The target was a DUF4469 domain-containing protein from Bacteroides, possibly a single domain of it. Target sequence: MKWIKTESLLMEGLIVPSITGVCDLQSGLTDGTITPCAQLLVSGKHLDMVGLGSIRLCLVSATECQHVIEIAEVYRHTVTQVIVSIPVLEAGEYFPAVEVLREGKESAVYMLPVSWVVKT

The binder was a 72-residue minibinder whose contacts came from two helices. Starting binder sequence: SRERRYLQALRHNIELVARLARTEREASRAIGRIARVFTRALGTPEFVREAEREMARGRRLHRRFKALEAAQ

Modelled complex:
């Protein structure tokens, strides 16, 4: 039952989390440059869904196919803003994504149309 | 390039919903929504043209998934 509702979120798009902005709370940058191990203030829609049960925020390396990086710590503040702690990351480009856990099936990963960069 | 990476992400999402959709109408609606979200994020004429091609490919992929299911 729950996994069926989660897949419907992806298909309908009405309550799928989306991202409109990011602020790296360590550097203060808002241009999509992120610092490994920092906290990020993420702005968007339906962000109160992140961290609930079967819906998780993750990062996907733009240069390593199918390499999904879990964001282990998520703080839910409002529908439009969350704070996340990101892990140690190699320099590179990453797409935030929504990972939807599926009962008895491989996870579904939905890519968000925004890219973040780790420099150096 | 940024356009290439966004196109790969778009293609990934389209393939995902093409696999999950139960009907052609559901597939077309979800594919259209995804393409609209991505072209709003990156609206260059080249990317828009490529996104339209990915939408058509996704609809074909859905029909192939349905045909394979019917054969089993």

Structures and outcomes alike came from computational prediction, and none has been tested at the bench. The target site combined strand residues (S18, I19, E93, F95 and A108 to L112) with loop residues (M11 to P17, G51, L52, A62, R102 and P113 to S115). Most of this surface was hydrophobic, with exposed backbone and a few charges, notably E93 and R102. In the starting model, helix 1 of the binder placed R5 by target E93 and F95, Y6 by F95 and P113, A9 by M111, and L16 by A108 and Y110. Binder H12 and N13 hydrogen-bonded to the backbone of V109 and M111. On helix 2, R33 held the M11 to G13 loop, while V37, F38 and A41 lay against P113. Each step below was compared with the best design so far.

The first step made the mutation R33E on helix 2. The modeled complex suggested that R33E, versus the starting design, greatly loosened binding to the target. R33 had hydrogen-bonded to the backbone of target M11 and E12; E33 touched only V16. The pose shifted, and binder V17, L20 and E26 all left M11. The reversed charge, now in a region containing target E12, probably contributed. The starting design was kept.

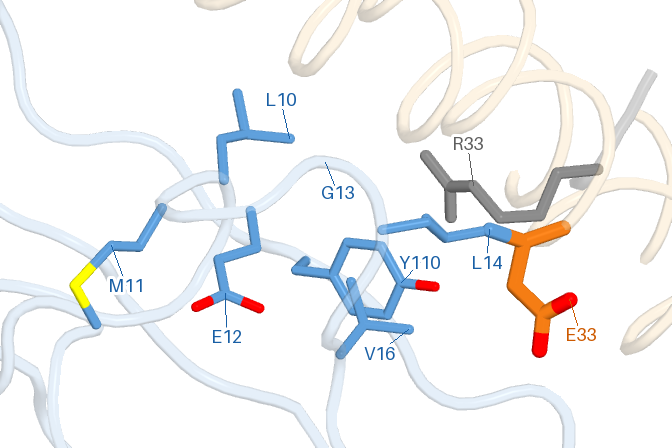
R33E, with the old side chain in gray, the new one in orange and target residues, including M11, E12 and V16, in blue. The close-ups each come from a single predicted structure, whose polar contacts are dashed; the text goes by what most predictions agree on, which may be fewer bonds.

The second step combined A9Y and L16I on helix 1 with V37D on helix 2. The three together were predicted to improve affinity for the target. Y9 reached F95 as well as M111, I16 kept L16's contacts with A108 and Y110, and D37 sat loosely near P17, S18 and P113 where V37 had met P113. The pose shifted again, with binder V17 and L20 moving from M11 to L14. The added aromatic contact may have helped, but the three effects cannot be separated. All three mutations were carried forward.

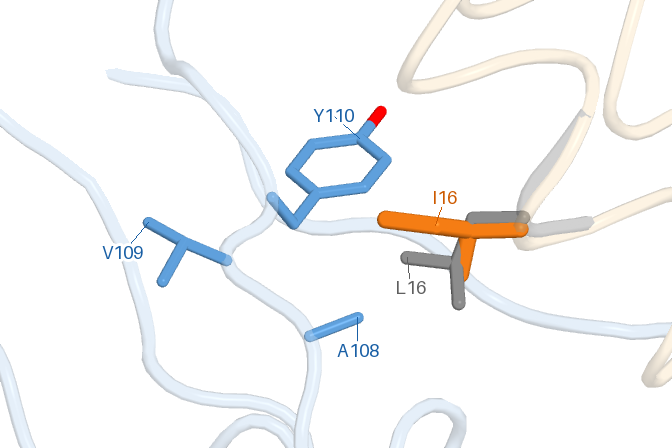
L16I beside target A108, V109 and Y110, with the old binder laid onto the new pose.

The third step paired R33K with F38D, both on helix 2. The pair was predicted to render the binder far less potent at binding the target. In the best design so far, R33 lay against target V16 and F38 against P113; the model found no reliable placement for the double mutant. A charged aspartate was probably a poor substitute for phenylalanine beside a proline, though the part played by R33K is unknown. Neither mutation was kept.

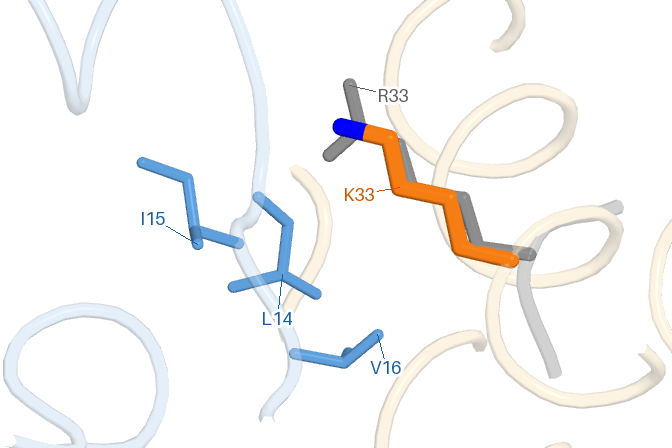
R33K near target L14, I15 and V16, with the variant laid onto the earlier design's pose.

The fourth step joined I16L on helix 1 to D37R and F38Y on helix 2. With these introduced into the best design so far, predicted binding was greatly weakened. I16 had covered A108 and Y110, D37 had sat loosely by P17, S18 and P113, and F38 had rested on P113. No dependable pose emerged for the variant, so the contacts gave no explanation and no single mutation could be blamed. The design from the second step remained the best.

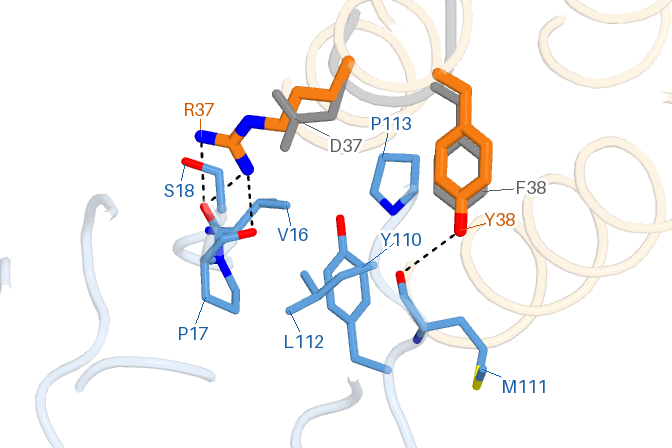
D37R and F38Y near target P17, S18, Y110 and P113.

The fifth step brought together R5P and I16P on helix 1 and E26D on helix 2. The modeled complex suggested that the trio, versus the best design so far, loosened binding to a large degree. R5 had hydrogen-bonded to the backbone of target A62 and touched F95, I16 had covered A108 and Y110, and E26 had met G13. The variant's placement was not trustworthy. Prolines disfavor helices, so two in helix 1 probably disturbed it. All three mutations were dropped.

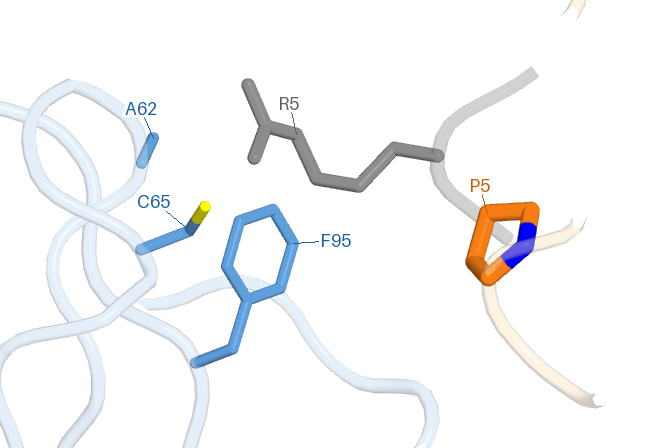
R5P near target A62, C65 and F95, with the variant laid onto the earlier design's pose.

The sixth step was Y6S alone, on helix 1. It was predicted to weaken affinity for the target greatly. Y6 had lain against F95 and P113, whereas S6 held no lasting contact. Binder R5 gained a salt bridge with E93 but left A62, and A41 lost P113. The small, polar serine probably could not replace the tyrosine ring on this hydrophobic patch. Y6 was retained.

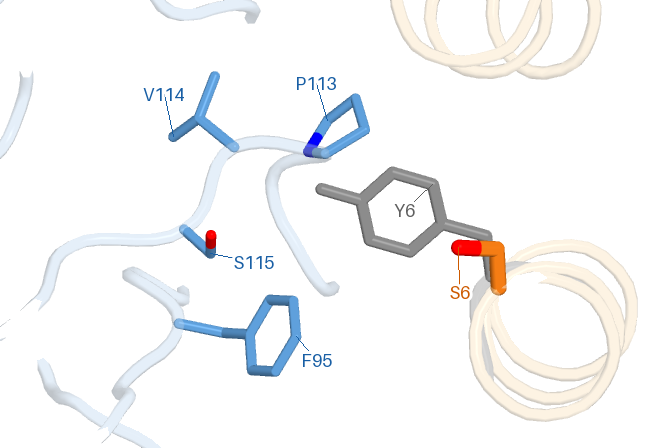
Y6S beside target F95, P113 and V114.

The seventh step combined R5N and Y9I on helix 1 with D37T on helix 2. Together they were predicted to render the binder far less potent. N5 kept F95 but lost the A62 contacts, I9 still touched F95 and M111, and T37 met P113. Elsewhere, binder N13 lost M111 and A41 lost P113. Losing the charge at position 5 may have mattered, but nothing here isolated it. The best design so far was unchanged.

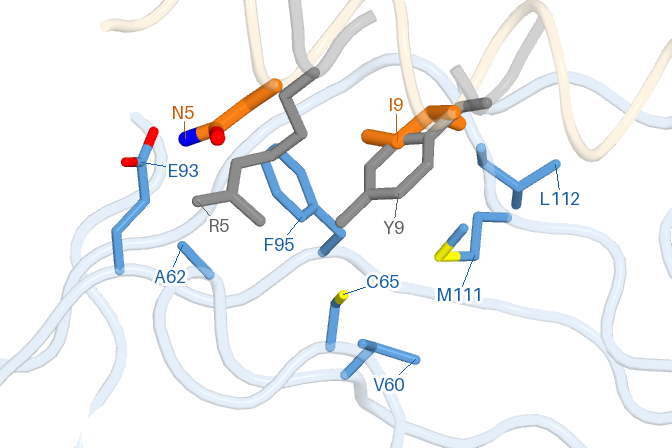
Y9I and R5N near target A62, E93, F95 and M111.

The eighth step was I16N alone, in the middle of helix 1's contact face. With it, predicted binding to the target was greatly weakened. N16 still touched A108 and Y110 and even gained a hydrogen bond to the backbone of V109. However, binder N13 lost M111, R33 lost V16 and I34 lost Y110. The likeliest reason is that a polar side chain suited this hydrophobic spot poorly. I16 stayed.

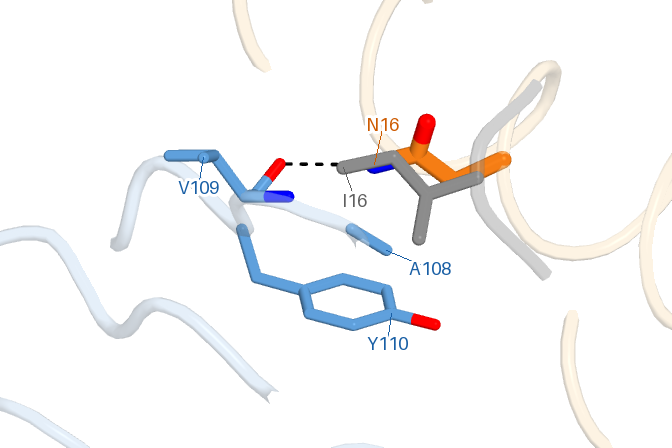
I16N beside target A108, V109 and Y110.

The ninth step paired N13L on helix 1 with F38A on helix 2. The modeled complex suggested that the pair, versus the best design so far, loosened binding by a wide margin. N13 had touched Y110 and M111 and hydrogen-bonded to the backbone of M111; F38 had covered P113. The variant had no credible pose. Leucine cannot make that side-chain hydrogen bond and alanine is much smaller than phenylalanine, so either change could have contributed. Both were discarded.

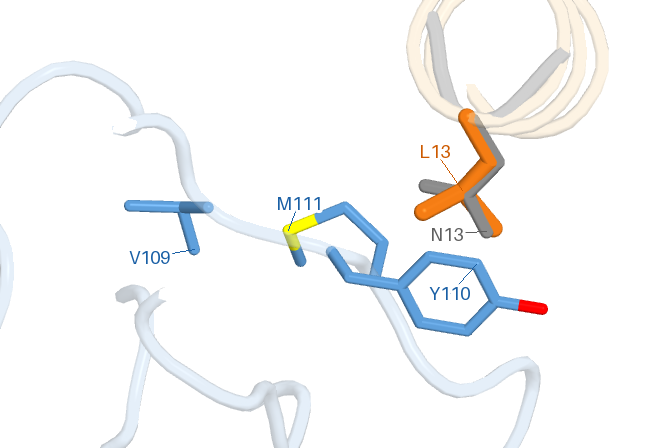
N13L near target V109, Y110 and M111, with the variant laid onto the earlier design's pose.

The tenth step was H12Q alone, on helix 1. It was predicted to improve affinity for the target. Q12 kept the hydrogen bond that H12 had made to the backbone of V109. Binder L20 gained L52, while Y6 lost P113. These modest exchanges did not clearly account for the gain. H12Q was carried forward.

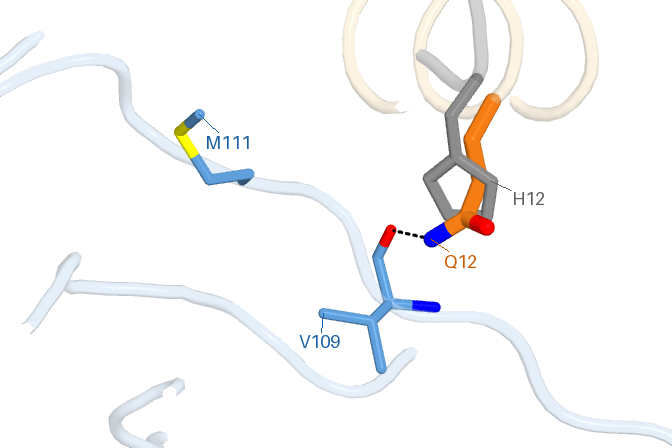
H12Q beside target V109 and M111.

The eleventh step combined R5M and I16F on helix 1 with E26V on helix 2. The trio was predicted to render the binder far less potent than the best design so far. R5 had hydrogen-bonded to the backbone of A62, I16 had covered A108 and Y110, and E26 had rested on G13. No pose could be relied on, and the contacts did not show which change did the harm. Q12 stayed, but none of the new mutations did.

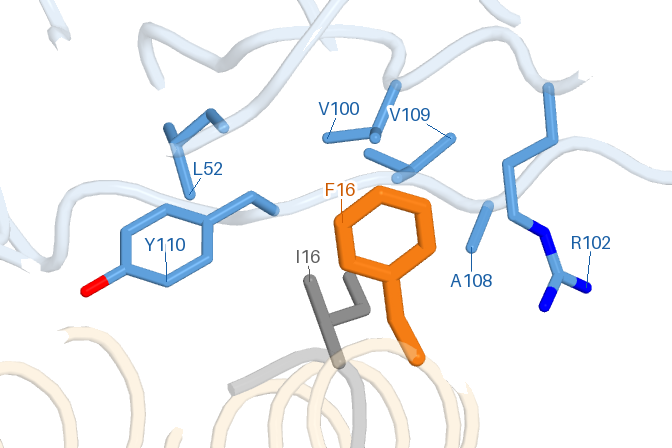
I16F near target L52, R102, A108 and Y110, with the variant laid onto the earlier design's pose.

The twelfth step paired E26K with A41G, both on helix 2. With both introduced, predicted binding was greatly weakened. E26 had sat against G13 and A41 against P113, and the model offered no firm placement for the variant. The reversed charge at 26 and glycine's tendency to loosen helices are both plausible causes. Neither mutation was kept.

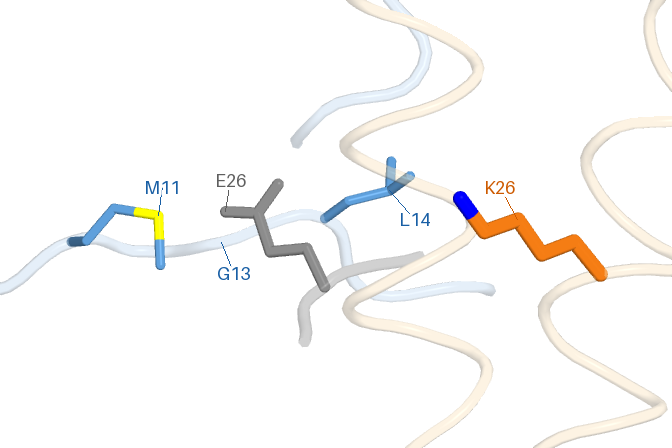
E26K near target M11, G13 and L14, with the variant laid onto the earlier design's pose.

The thirteenth step was I16W alone. The modeled complex suggested that it greatly loosened binding to the target. W16 kept A108 and Y110 and added V100 and R102, yet binder L20 lost L52. Tryptophan was probably too bulky for this position, so extra contacts did not bring a better prediction. I16 was retained.

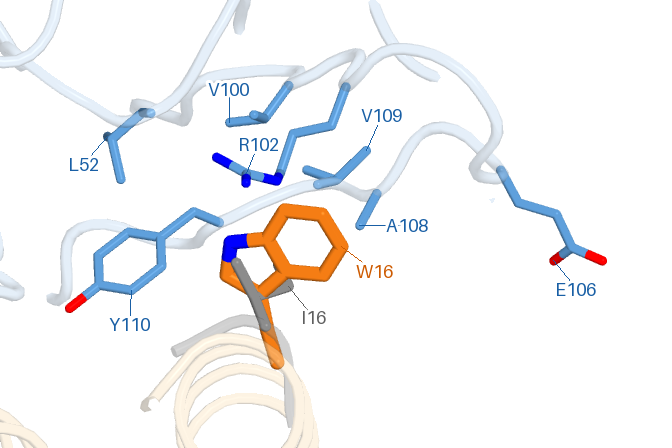
I16W beside target V100, R102, A108 and Y110.

The fourteenth step joined N13F on helix 1 to R33E and F38Q on helix 2. Together they were predicted to weaken affinity greatly. N13 had touched Y110 and hydrogen-bonded to the backbone of M111, R33 had lain against V16, and F38 had met M111 and P113. The variant's pose was too uncertain to interpret. Phenylalanine at 13 could not have preserved the side-chain hydrogen bond, but the three effects remain entangled. The best design so far stood.

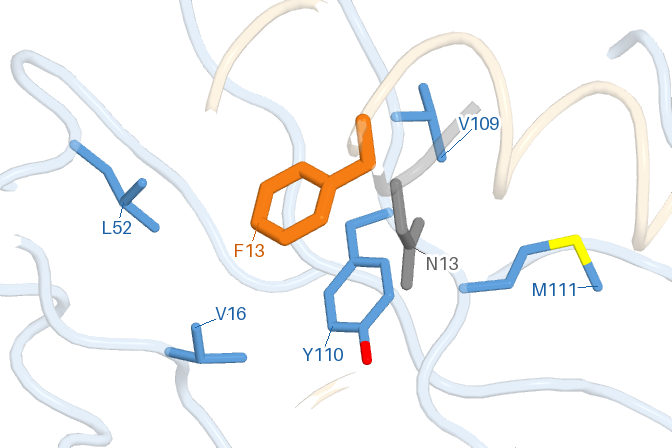
N13F near target V109, Y110 and M111.

The fifteenth step paired Y9F on helix 1 with R33S on helix 2. The pair was predicted to render the binder more potent at binding the target. F9 touched F95 as well as M111, where Y9 had met only M111; S33 made only slight contact with V16. Binder Y6 exchanged F95 for P113, I16 added V109, and E26 gained a hydrogen bond to the backbone of L14. Phenylalanine's less polar ring may have suited position 9, but the two mutations were not separated. Both were carried forward.

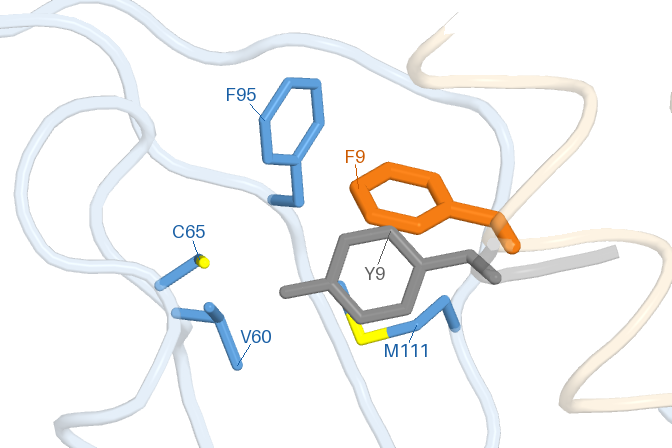
Y9F near target V60, C65, F95 and M111.

The sixteenth step was E26A alone, on helix 2. With it, predicted binding to the target was greatly weakened. E26 had touched L14 and hydrogen-bonded to its backbone, and the variant had no trustworthy pose. Alanine's side chain cannot form such a bond, which probably explains at least part of the loss. E26 was kept.

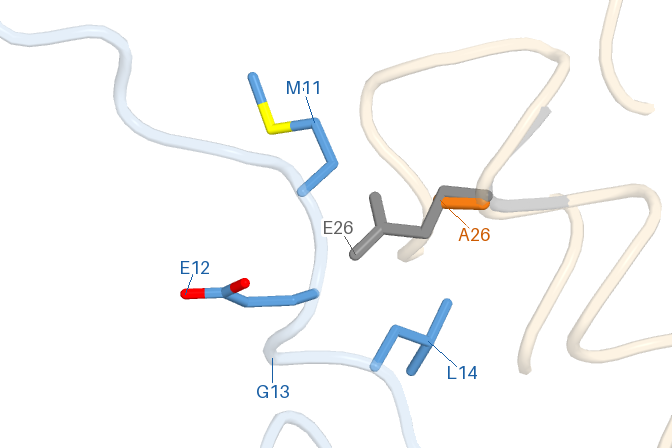
E26A near target M11, G13 and L14, with the variant laid onto the earlier design's pose.

The seventeenth step was F9A alone. The modeled complex suggested that it left binding to the target about the same. A9 kept M111 but lost F95, which binder Y6 took up along with M111. Against that, R5 lost its salt bridge with E93, N13 lost M111 and I16 lost V109. The new Y6 contacts may have offset these losses. With no predicted gain, F9 remained.

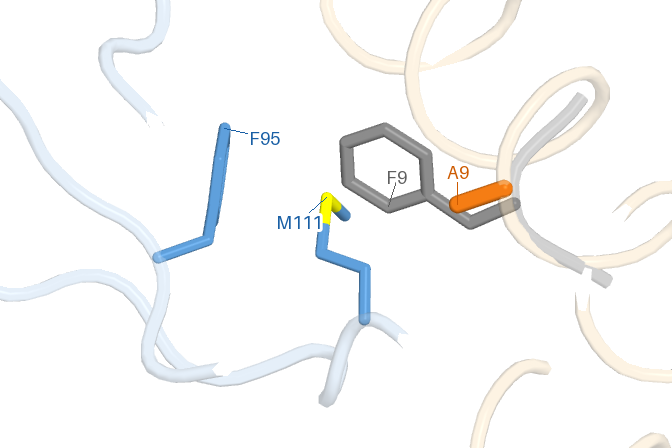
F9A beside target F95 and M111.

The eighteenth step combined F9L and R19H on helix 1 with R29Y on helix 2. The trio was predicted to weaken affinity greatly. L9 kept F95 and M111. R19 had lain against R102 despite the like charges, while H19 instead met K105 and hydrogen-bonded to it. R29 had only grazed the M11 to I15 loop, and Y29 settled on I15. Elsewhere, binder R2 lost its salt bridge with E93 and Q12 its hydrogen bond to the backbone of V109. Those losses fit the result but do not identify the mutation responsible. None was kept.

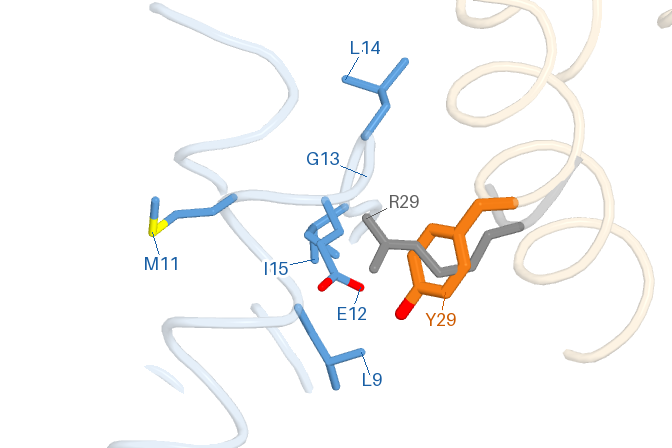
R29Y near target M11, E12, L14 and I15.

The nineteenth step paired A30P with F38S, both on helix 2. The pair was predicted to render the binder far less potent than the best design so far. A30 had rested on L14 and F38 on P113; no convincing pose was found for the variant. Proline probably disrupted the helix, while serine offered little hydrophobic surface for P113. Both were rejected.

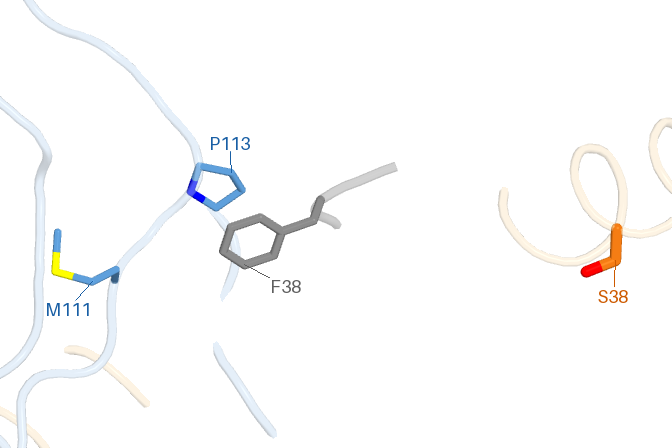
F38S near target M111 and P113, with the variant laid onto the earlier design's pose.

The overall best was therefore the design from the fifteenth step, carrying A9F, H12Q, L16I, R33S and V37D relative to the start. It was predicted to bind far better than the starting design, with a confidently modeled interface. Final binder sequence: SRERRYLQFLRQNIEIVARLARTEREASRAIGSIARDFTRALGTPEFVREAEREMARGRRLHRRFKALEAAQ

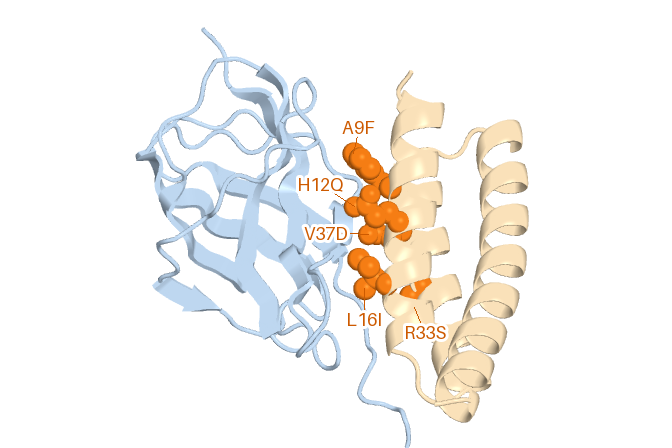
The whole final complex, with the target in pale blue, the binder in pale orange and the side chains that differ from the start shown as orange spheres.

Taken together, the predictions favor a binder that lays a hydrophobic face across this target while pairing selected polar groups with its backbone. The clearest evidence, from single mutations, concerned three binder positions. Position 16, facing A108 to Y110, favored isoleucine: asparagine and tryptophan each did much worse alone, while leucine, phenylalanine and proline failed only in combinations. Position 6 favored tyrosine over serine against F95 and P113. Position 26 favored glutamate over alanine near L14; aspartate, valine and lysine there were tested only alongside other changes.

Other preferences are less certain. Q12 was favored over histidine, although both reached the backbone of V109. N13 and F38 sat at the M111 backbone and at P113, and every combination replacing either did much worse, but neither was tested alone. Position 9 tolerated phenylalanine or alanine about equally. Position 33 did not need arginine in the final design, and glutamate there was harmful alone in the starting design. D37 arrived within an improved combination, so its own value is unresolved. R2 and R5 could pair with E93, a reasonable use of positive charge. The predictions advise against polar or oversized side chains at position 16 and against losing the ring at position 6. Proline within the helices is also best avoided, though it was tried only in combinations.